Changes to a minibinder against an AraC-family helix-turn-helix protein

The starting design was a helical minibinder of 79 residues, modelled with its first and third helices lying against a regulatory helix-turn-helix protein of the AraC family, from Bacteroidota. All structures and binding outcomes described here came from computation, not experiment.

Target sequence: MPVRRCRSIYIKYKVKIIETRLLSSDMRINEMVDEFKFSDESHLNRVFKKYKGMSPSSFRKNELAKFLV

Starting binder sequence: MSDEERIRELKRKVIMALNYLAVLARKNPIDEEERRIILRDIRAHKRRIKSEKDLEDVEALAEAIKKFIRAVLELLASQ

A model of the two together, with the target as the first chain:
């Protein structure tokens, strides 16, 4: 498998796990930075936004808003 | 969708909403006593929704939890 494809699958997998953690726990974003080996919170936010269309904090906020409707 | 699937999905959404409310309660500049009460009530609601088994009871509790969440959000917004 080409190196580029391997990194894409790995990143997408991380994003899916982060999404699950955001929905199933009250874990802070900075704790996930360390767990998933992002360089900082900005890096995690950028990657998550690329795959989900919004930052992790916005994702939680949006899911809460949808539940309350 | 089966009742079991509906229950599982609704519980997941309720737990997600309560978890995010806990995040908000921890980061907002509110009184420590207020924070403690809010977090205690969140834990109690999480325990209650996890233990419900009937769809009607889960639905009724979810609606009550929505009212609780809205009330806490209003409190946090007033800070």
């Amino acid at each position: 498998m080409p190196v580029r494809r391997c990194r894409s699958i790995y990143i997408k997998y991380k994003v899916k796990i982060i999404e699950t953690r955001l929905l199933s726990s009250d874990m802070r974003i900075n704790e996930m930075v360390d767990e998933f080996k992002f360089s900082d919170e900005s890096h995690l936010n950028r990657v998550f936004k690329k795959y989900k269309g919004m930052s992790p904090s916005s994702f939680r906020k949006n899911e809460l808003a949808k539940f309350l409707v | 969708m089966s009742d079991e699937e509906r229950i599982r999905e609704l519980k997941r959404k309720v737990i997600m909403a309560l978890n995010y409310l806990a995040v908000l309660a921890r980061k907002n500049p509110i009184d420590e006593e207020e924070r403690r009460i809010i977090l205690r009530d969140i834990r109690a609601h999480k325990r209650r929704i996890k233990s419900e088994k009937d769809l009607e009871d889960v639905e009724a509790l979810a609606e009550a939890i929505k009212k609780f969440i809205r009330a806490v959000l209003e409190l946090l917004a007033s800070q």

The binder met two regions of the target. One was the helix near the target's C-terminus, where Phe67 was surrounded by binder residues Lys13, Val14, Ala17, Lys66 and Ile69, while the binder's Tyr20 lay across Arg60, Lys61 and Leu64. Lys66 and Arg70 of the binder also hydrogen-bonded to the backbone of this helix. The other region ran from the target's Leu23 and Ser24 into the following loop. There the binder's Asn19 hydrogen-bonded to the backbone of Ser24, and its Arg26 formed a salt bridge with the target's Asp26. Each variant was built on, and compared with, the best design so far, called the baseline.

The first variant, Lys27Asp, changed a residue in the binder's first helix that had no steady contact with the target. Predicted binding was stronger, and this became the baseline. Asp27 formed a salt bridge with the target's Arg28, and the binder's Arg26 gained a hydrogen bond to the backbone of the target's Asp26. Reversing the charge probably helped by giving Arg28 a partner where a lysine could only have repelled it.

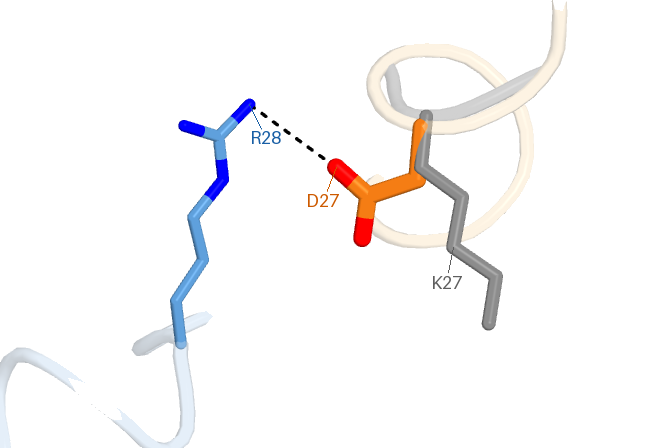
Lys27Asp beside the target's Arg28, with the old side chain in gray, the new one in orange and target residues in blue. Dashes in these pictures mark polar contacts in a single prediction; some don't hold up in repeat predictions, and the text doesn't count them.

Val14Gln/Asn19His altered both parts of the interface: Val14 had rested on the target's Phe67, and Asn19 had bonded to Ser24 while touching Ser25 and Asp26. The pair was expected to reduce affinity and was dropped. Gln14 still met Phe67, and His19 kept the backbone bond, but the binder's Lys66 lost its hydrogen bond to Phe67. Although the binder's Ile65 and Ile69 gained contacts, the larger side chains may have shifted how it sat. Neither change could be blamed individually.

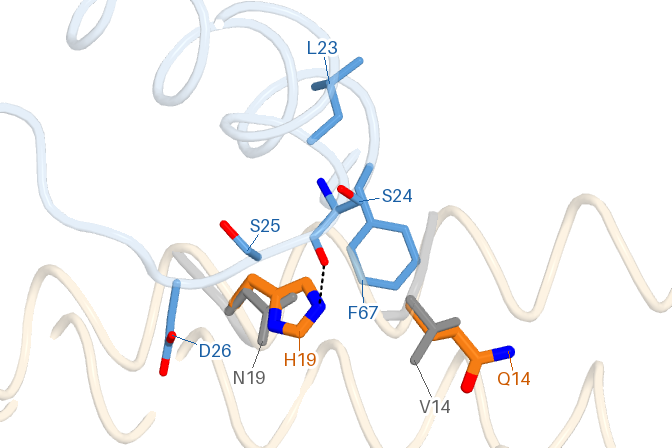
Val14Gln/Asn19His with the target's Leu23, Ser24, Ser25, Asp26 and Phe67.

Val14Ala/Met16Ala shortened the valine next to the target's Phe67 and a methionine that had reached its Leu23 and Glu63. Predicted binding improved, so both changes were kept. Ala14 still touched Phe67, and Ala16 touched only Leu23. Elsewhere on the binder, Ala17 now met Leu64, Ala62 met Phe67, and Asn19 added a hydrogen bond to the backbone of Leu23. Smaller side chains plausibly let the first helix settle closer to the target, though the share of each alanine was unknown.

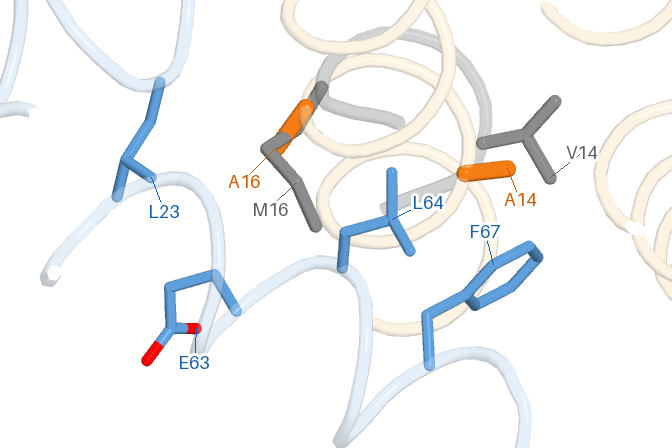
Val14Ala/Met16Ala with the target's Leu23, Glu63, Leu64 and Phe67.

Lys50Gln removed a charge from the binder's second helix, at a site with no lasting target contact. Predicted binding was essentially unchanged, and the baseline stayed. Gln50 made no steady contact either, which likely explained the indifference.

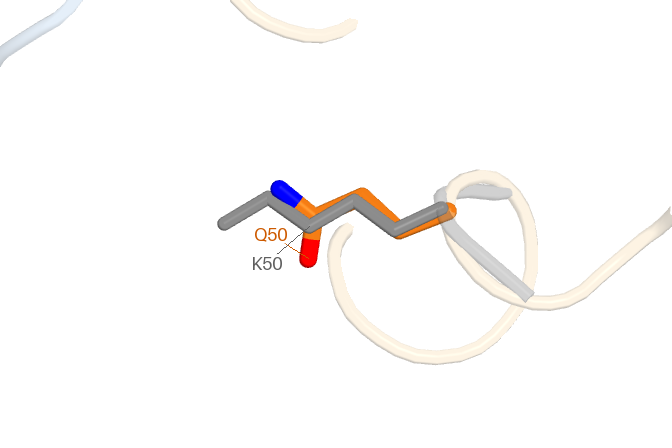
Lys50Gln, with no target residue near enough to be drawn.

Ile37Lys, also in the second helix, replaced another residue that had no regular contact with the target. This change was expected to enhance affinity and was carried forward. Lys37 remained off the interface, so the contacts did not explain the gain. An effect on the binder's own fold or surface charge was possible, but untested.

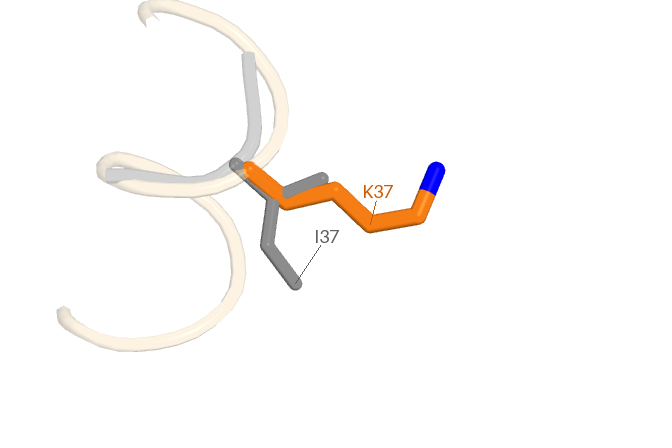
Ile37Lys, with no target residue within drawing range.

In Ala22Asn/Lys66Val, the alanine had touched the target's Asp26, while the lysine had lain against Phe67 and Leu68 and bonded to the backbone of Phe67. Predicted binding was weaker, and the variant was set aside. Asn22 and Val66 touched the same neighbors, but valine has no side-chain donor and the hydrogen bond disappeared. The binder's Arg26 also lost its salt bridge, and its Ala17 and Arg70 lost packing against Leu64 and Leu68 respectively. Either change could have been responsible, since both regions suffered.

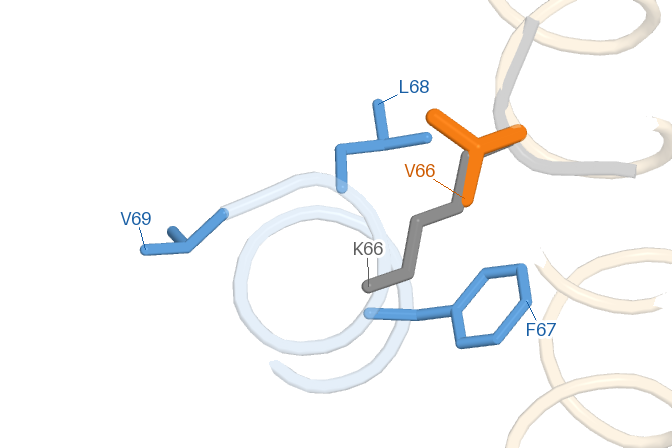
The Lys66Val change with the target's Phe67, Leu68 and Val69.

Leu21Ile reshaped a binder side chain that only grazed the target's Leu64. It made little difference to predicted binding and was not adopted. Ile21 was just as marginal a contact, and the binder's Ala17 and Arg70 again lost their packing against Leu64 and Leu68. Those contacts could apparently lapse at little cost.

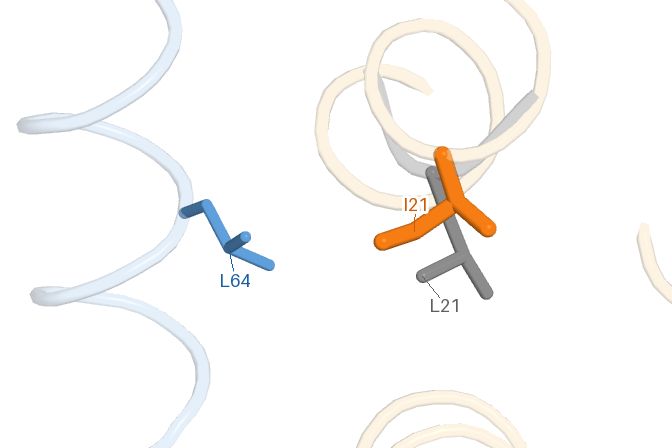
Leu21Ile near the target's Leu64.

Lys50Gln was then tried on the baseline that now included Lys37, with Lys50 still lacking a steady partner on the target. Once more, predicted binding was about the same, and the lysine stayed. The glutamine remained clear of the interface, as before.

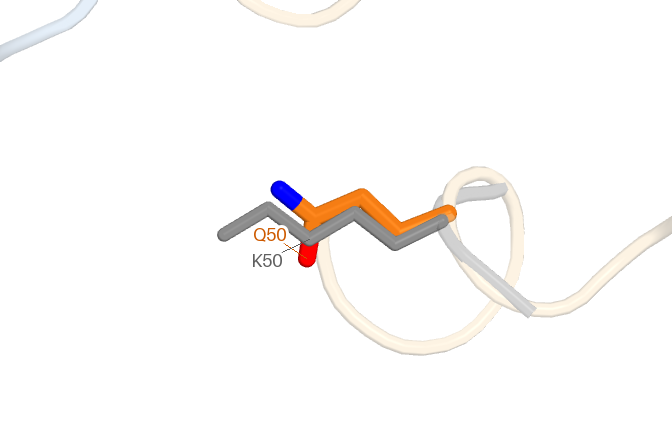
Lys50Gln again, with no target residue close enough to show.

Arg70Lys exchanged one positive residue for another in the third helix, where the arginine had touched the target's Leu68 and hydrogen-bonded to its backbone. Predicted binding held roughly level, and Arg70 was retained. Lys70 kept the packing without the hydrogen bond, and the binder's Ile69 lost a contact with Leu64. That hydrogen bond therefore seemed dispensable, at least with another long, positive side chain in place.

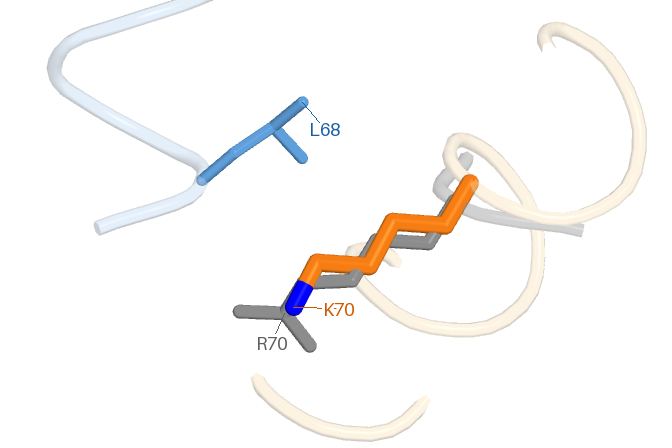
Arg70Lys beside the target's Leu68.

Val23Ile/Leu76Ile combined a change at a valine touching the target's Asp26 with one at a leucine that had no steady target contact. Predicted binding was stronger, and the pair entered the baseline. Ile23 kept the contact with Asp26 and also reached the target's Arg60, while Ile76 stayed off the interface. An extra carbon filling space between the target's loop and helix was a plausible explanation, but no variant separated the two changes.

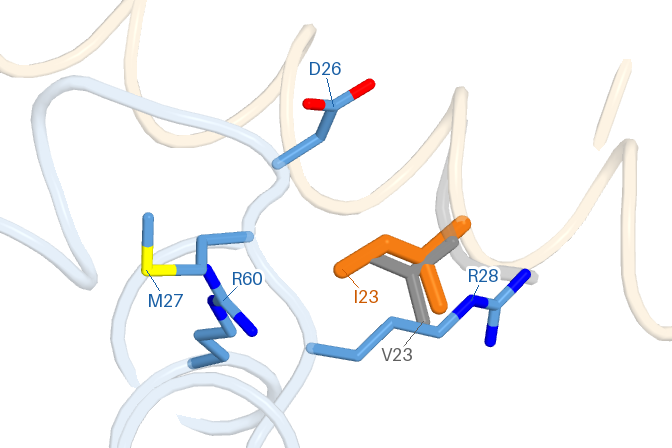
The Val23Ile change among the target's Asp26, Met27, Arg28 and Arg60.

Asp27Tyr put an aromatic ring in place of the aspartate paired with the target's Arg28. Predicted binding was reduced, so Asp27 remained. Tyr27 lay against Arg28, but the salt bridge was gone. Aromatic rings can interact well with arginine, yet the results with lysine, aspartate and tyrosine together suggested that this position preferred a negative charge.

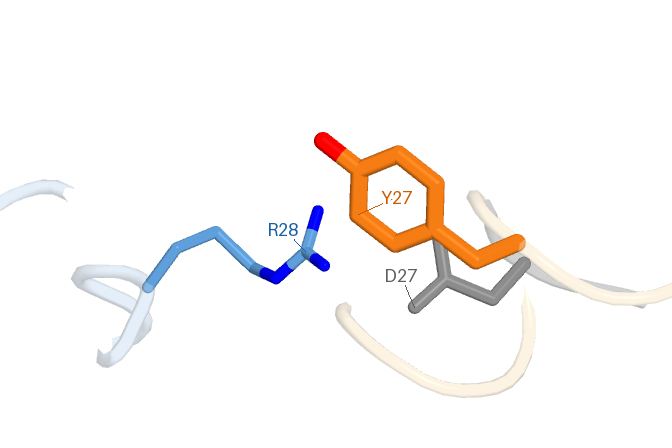
Asp27Tyr beside the target's Arg28.

Tyr20Glu replaced the binder ring that spanned the target's Arg60, Lys61 and Leu64. The change was expected to reduce affinity and was discarded. Glu20 touched the same residues and even formed a salt bridge with Lys61. An exposed ion pair probably could not make up for the broad ring, which could cover both the leucine and the hydrocarbon stems of the charged side chains.

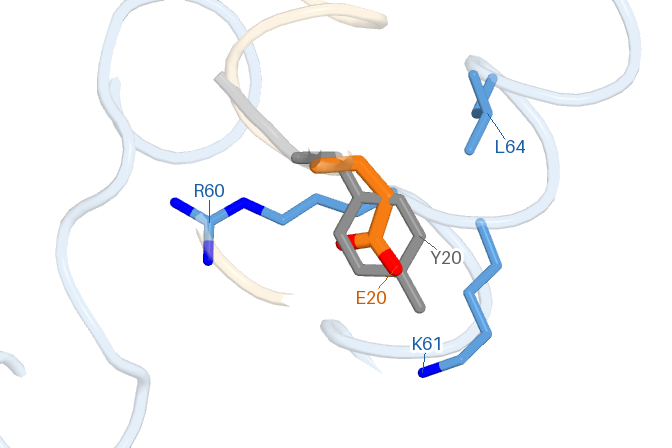
Tyr20Glu against the target's Arg60, Lys61 and Leu64.

Ala22Tyr enlarged a binder residue that, in this baseline, only brushed the target's Asp26. Predicted binding weakened, and the alanine was kept. Tyr22 made fuller contact with Asp26, but the binder's Arg26 lost its salt bridge and ended up near the target's like-charged Arg28. The same bridge had vanished in the variant containing Asn22, suggesting that larger residues here crowded the arginine away from its partner.

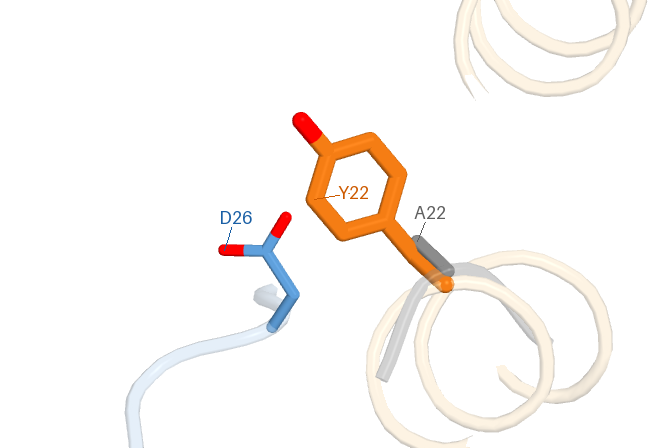
Ala22Tyr next to the target's Asp26.

Leu61Met changed a third-helix residue with no persistent target contact. Predicted binding was effectively unchanged, leaving the baseline as it was. Met61 did not engage the target either, and one hydrophobic side chain presumably served as well as the other.

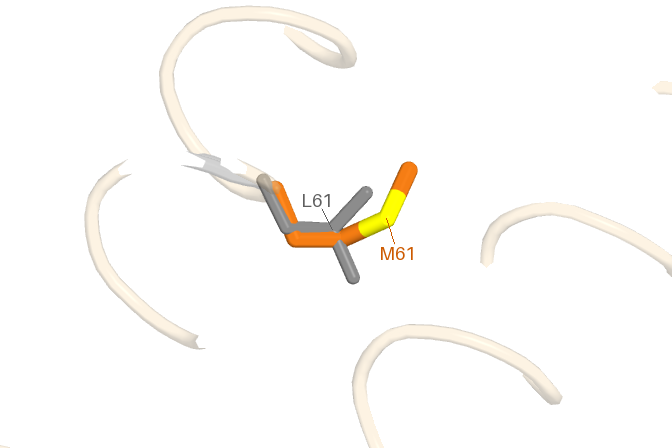
Leu61Met, with no target residue close enough to appear.

Leu10Phe/Lys66Glu changed a leucine at the fringe of the target's Phe67 and the lysine bonded to that residue's backbone. With these changes predicted binding was reduced, and neither was kept. Phe10 found no steady contact, while Glu66 touched Phe67 and Leu68 without the hydrogen bond. The C-terminal end of a helix exposes carbonyl oxygens, which suit a positive donor better than a carboxylate. Losing that donor fitted both this result and the one with Val66, although each came with a second change.

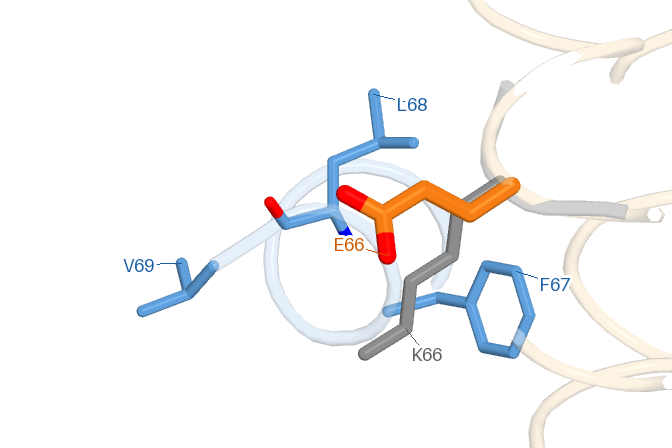
The Lys66Glu change with the target's Phe67, Leu68 and Val69.

Leu21Phe introduced a ring where the binder's leucine made glancing contact with the target's Leu64. Predicted binding was weaker, and Leu21 stayed. Phe21 had no steady target contact, and the binder's Lys13 and Ile69 both lost touch with Phe67. Since the similarly sized isoleucine had been tolerated, the added bulk may have disturbed how the binder's helices enclosed Phe67.

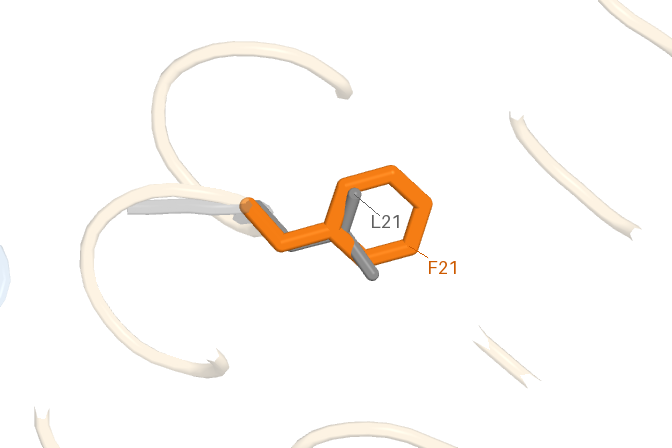
Leu21Phe near the target's Leu64.

Asn19Thr replaced the asparagine that hydrogen-bonded to the backbone of the target's Leu23 and Ser24 and touched Ser25 and Asp26. This was expected to reduce affinity greatly, and it was rejected. Thr19 still touched the loop but made neither hydrogen bond. Its short, branched side chain probably could not reach the backbone as the amide had, or as histidine had at Ser24.

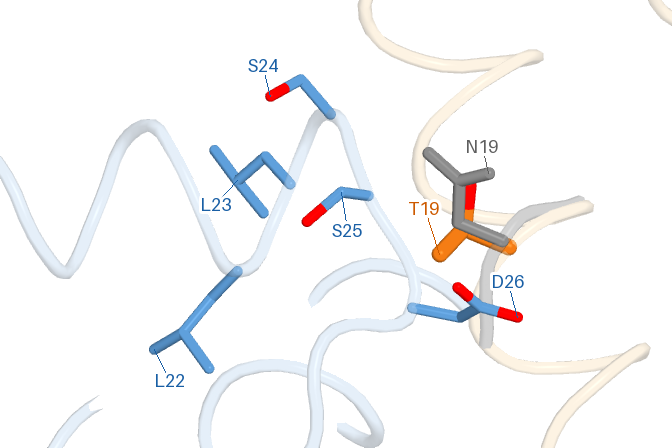
Asn19Thr with the target's stretch from Leu22 to Asp26.

Ile23Tyr changed the binder residue lying against the target's Asp26 and Arg60. Predicted binding was far weaker, and Ile23 was retained. Tyr23 only skimmed Asp26 and Arg28 and no longer met Arg60. A space that accommodated valine and isoleucine was probably too confined for the ring.

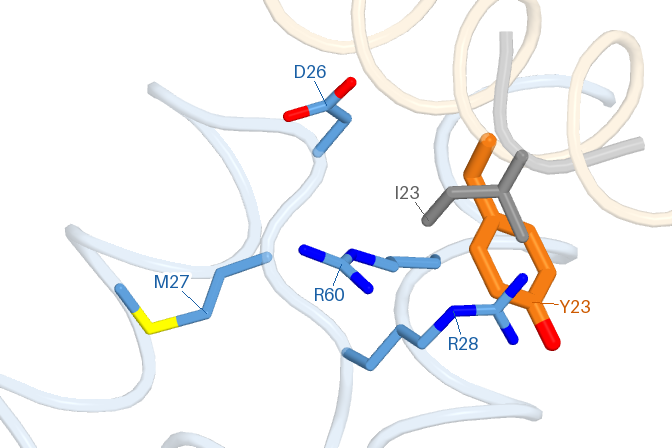
Ile23Tyr among the target's Asp26, Met27, Arg28 and Arg60.

The best design overall carried Val14Ala/Met16Ala/Val23Ile/Lys27Asp/Ile37Lys/Leu76Ile. Its predicted binding was far stronger than that of the starting design, and its interface was modelled with confidence.

Final binder sequence: MSDEERIRELKRKAIAALNYLAILARDNPIDEEERRKILRDIRAHKRRIKSEKDLEDVEALAEAIKKFIRAVLELIASQ

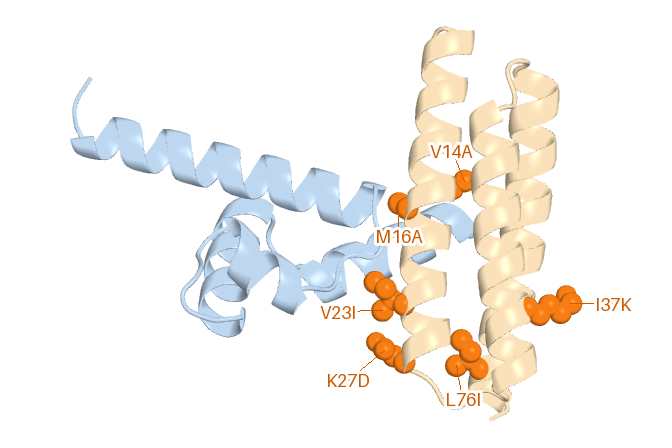
The final complex, with the target in pale blue, the binder in pale orange and side chains that differ from the start as orange spheres.

Along the target's loop, the predictions favored asparagine at binder position 19 to bond to the backbone of Leu23 and Ser24, and a compact branched residue such as isoleucine at position 23 against Asp26 and Arg60. They also favored complementary charges, with the binder's Arg26 facing the target's Asp26 and its Asp27 facing Arg28. Along the target's C-terminal helix, they favored keeping the binder's Tyr20 over Arg60, Lys61 and Leu64, and a close enclosure of Phe67 by binder positions 13, 14, 17, 62, 65, 66 and 69. Paired changes supported alanines at 14 and 16 and the lysine donor at 66, while position 70 accepted arginine or lysine. The predictions argued against large rings at binder positions 21, 22 and 23, threonine at 19, loss of the negative charge at 27, and trading the ring at 20 for a salt bridge.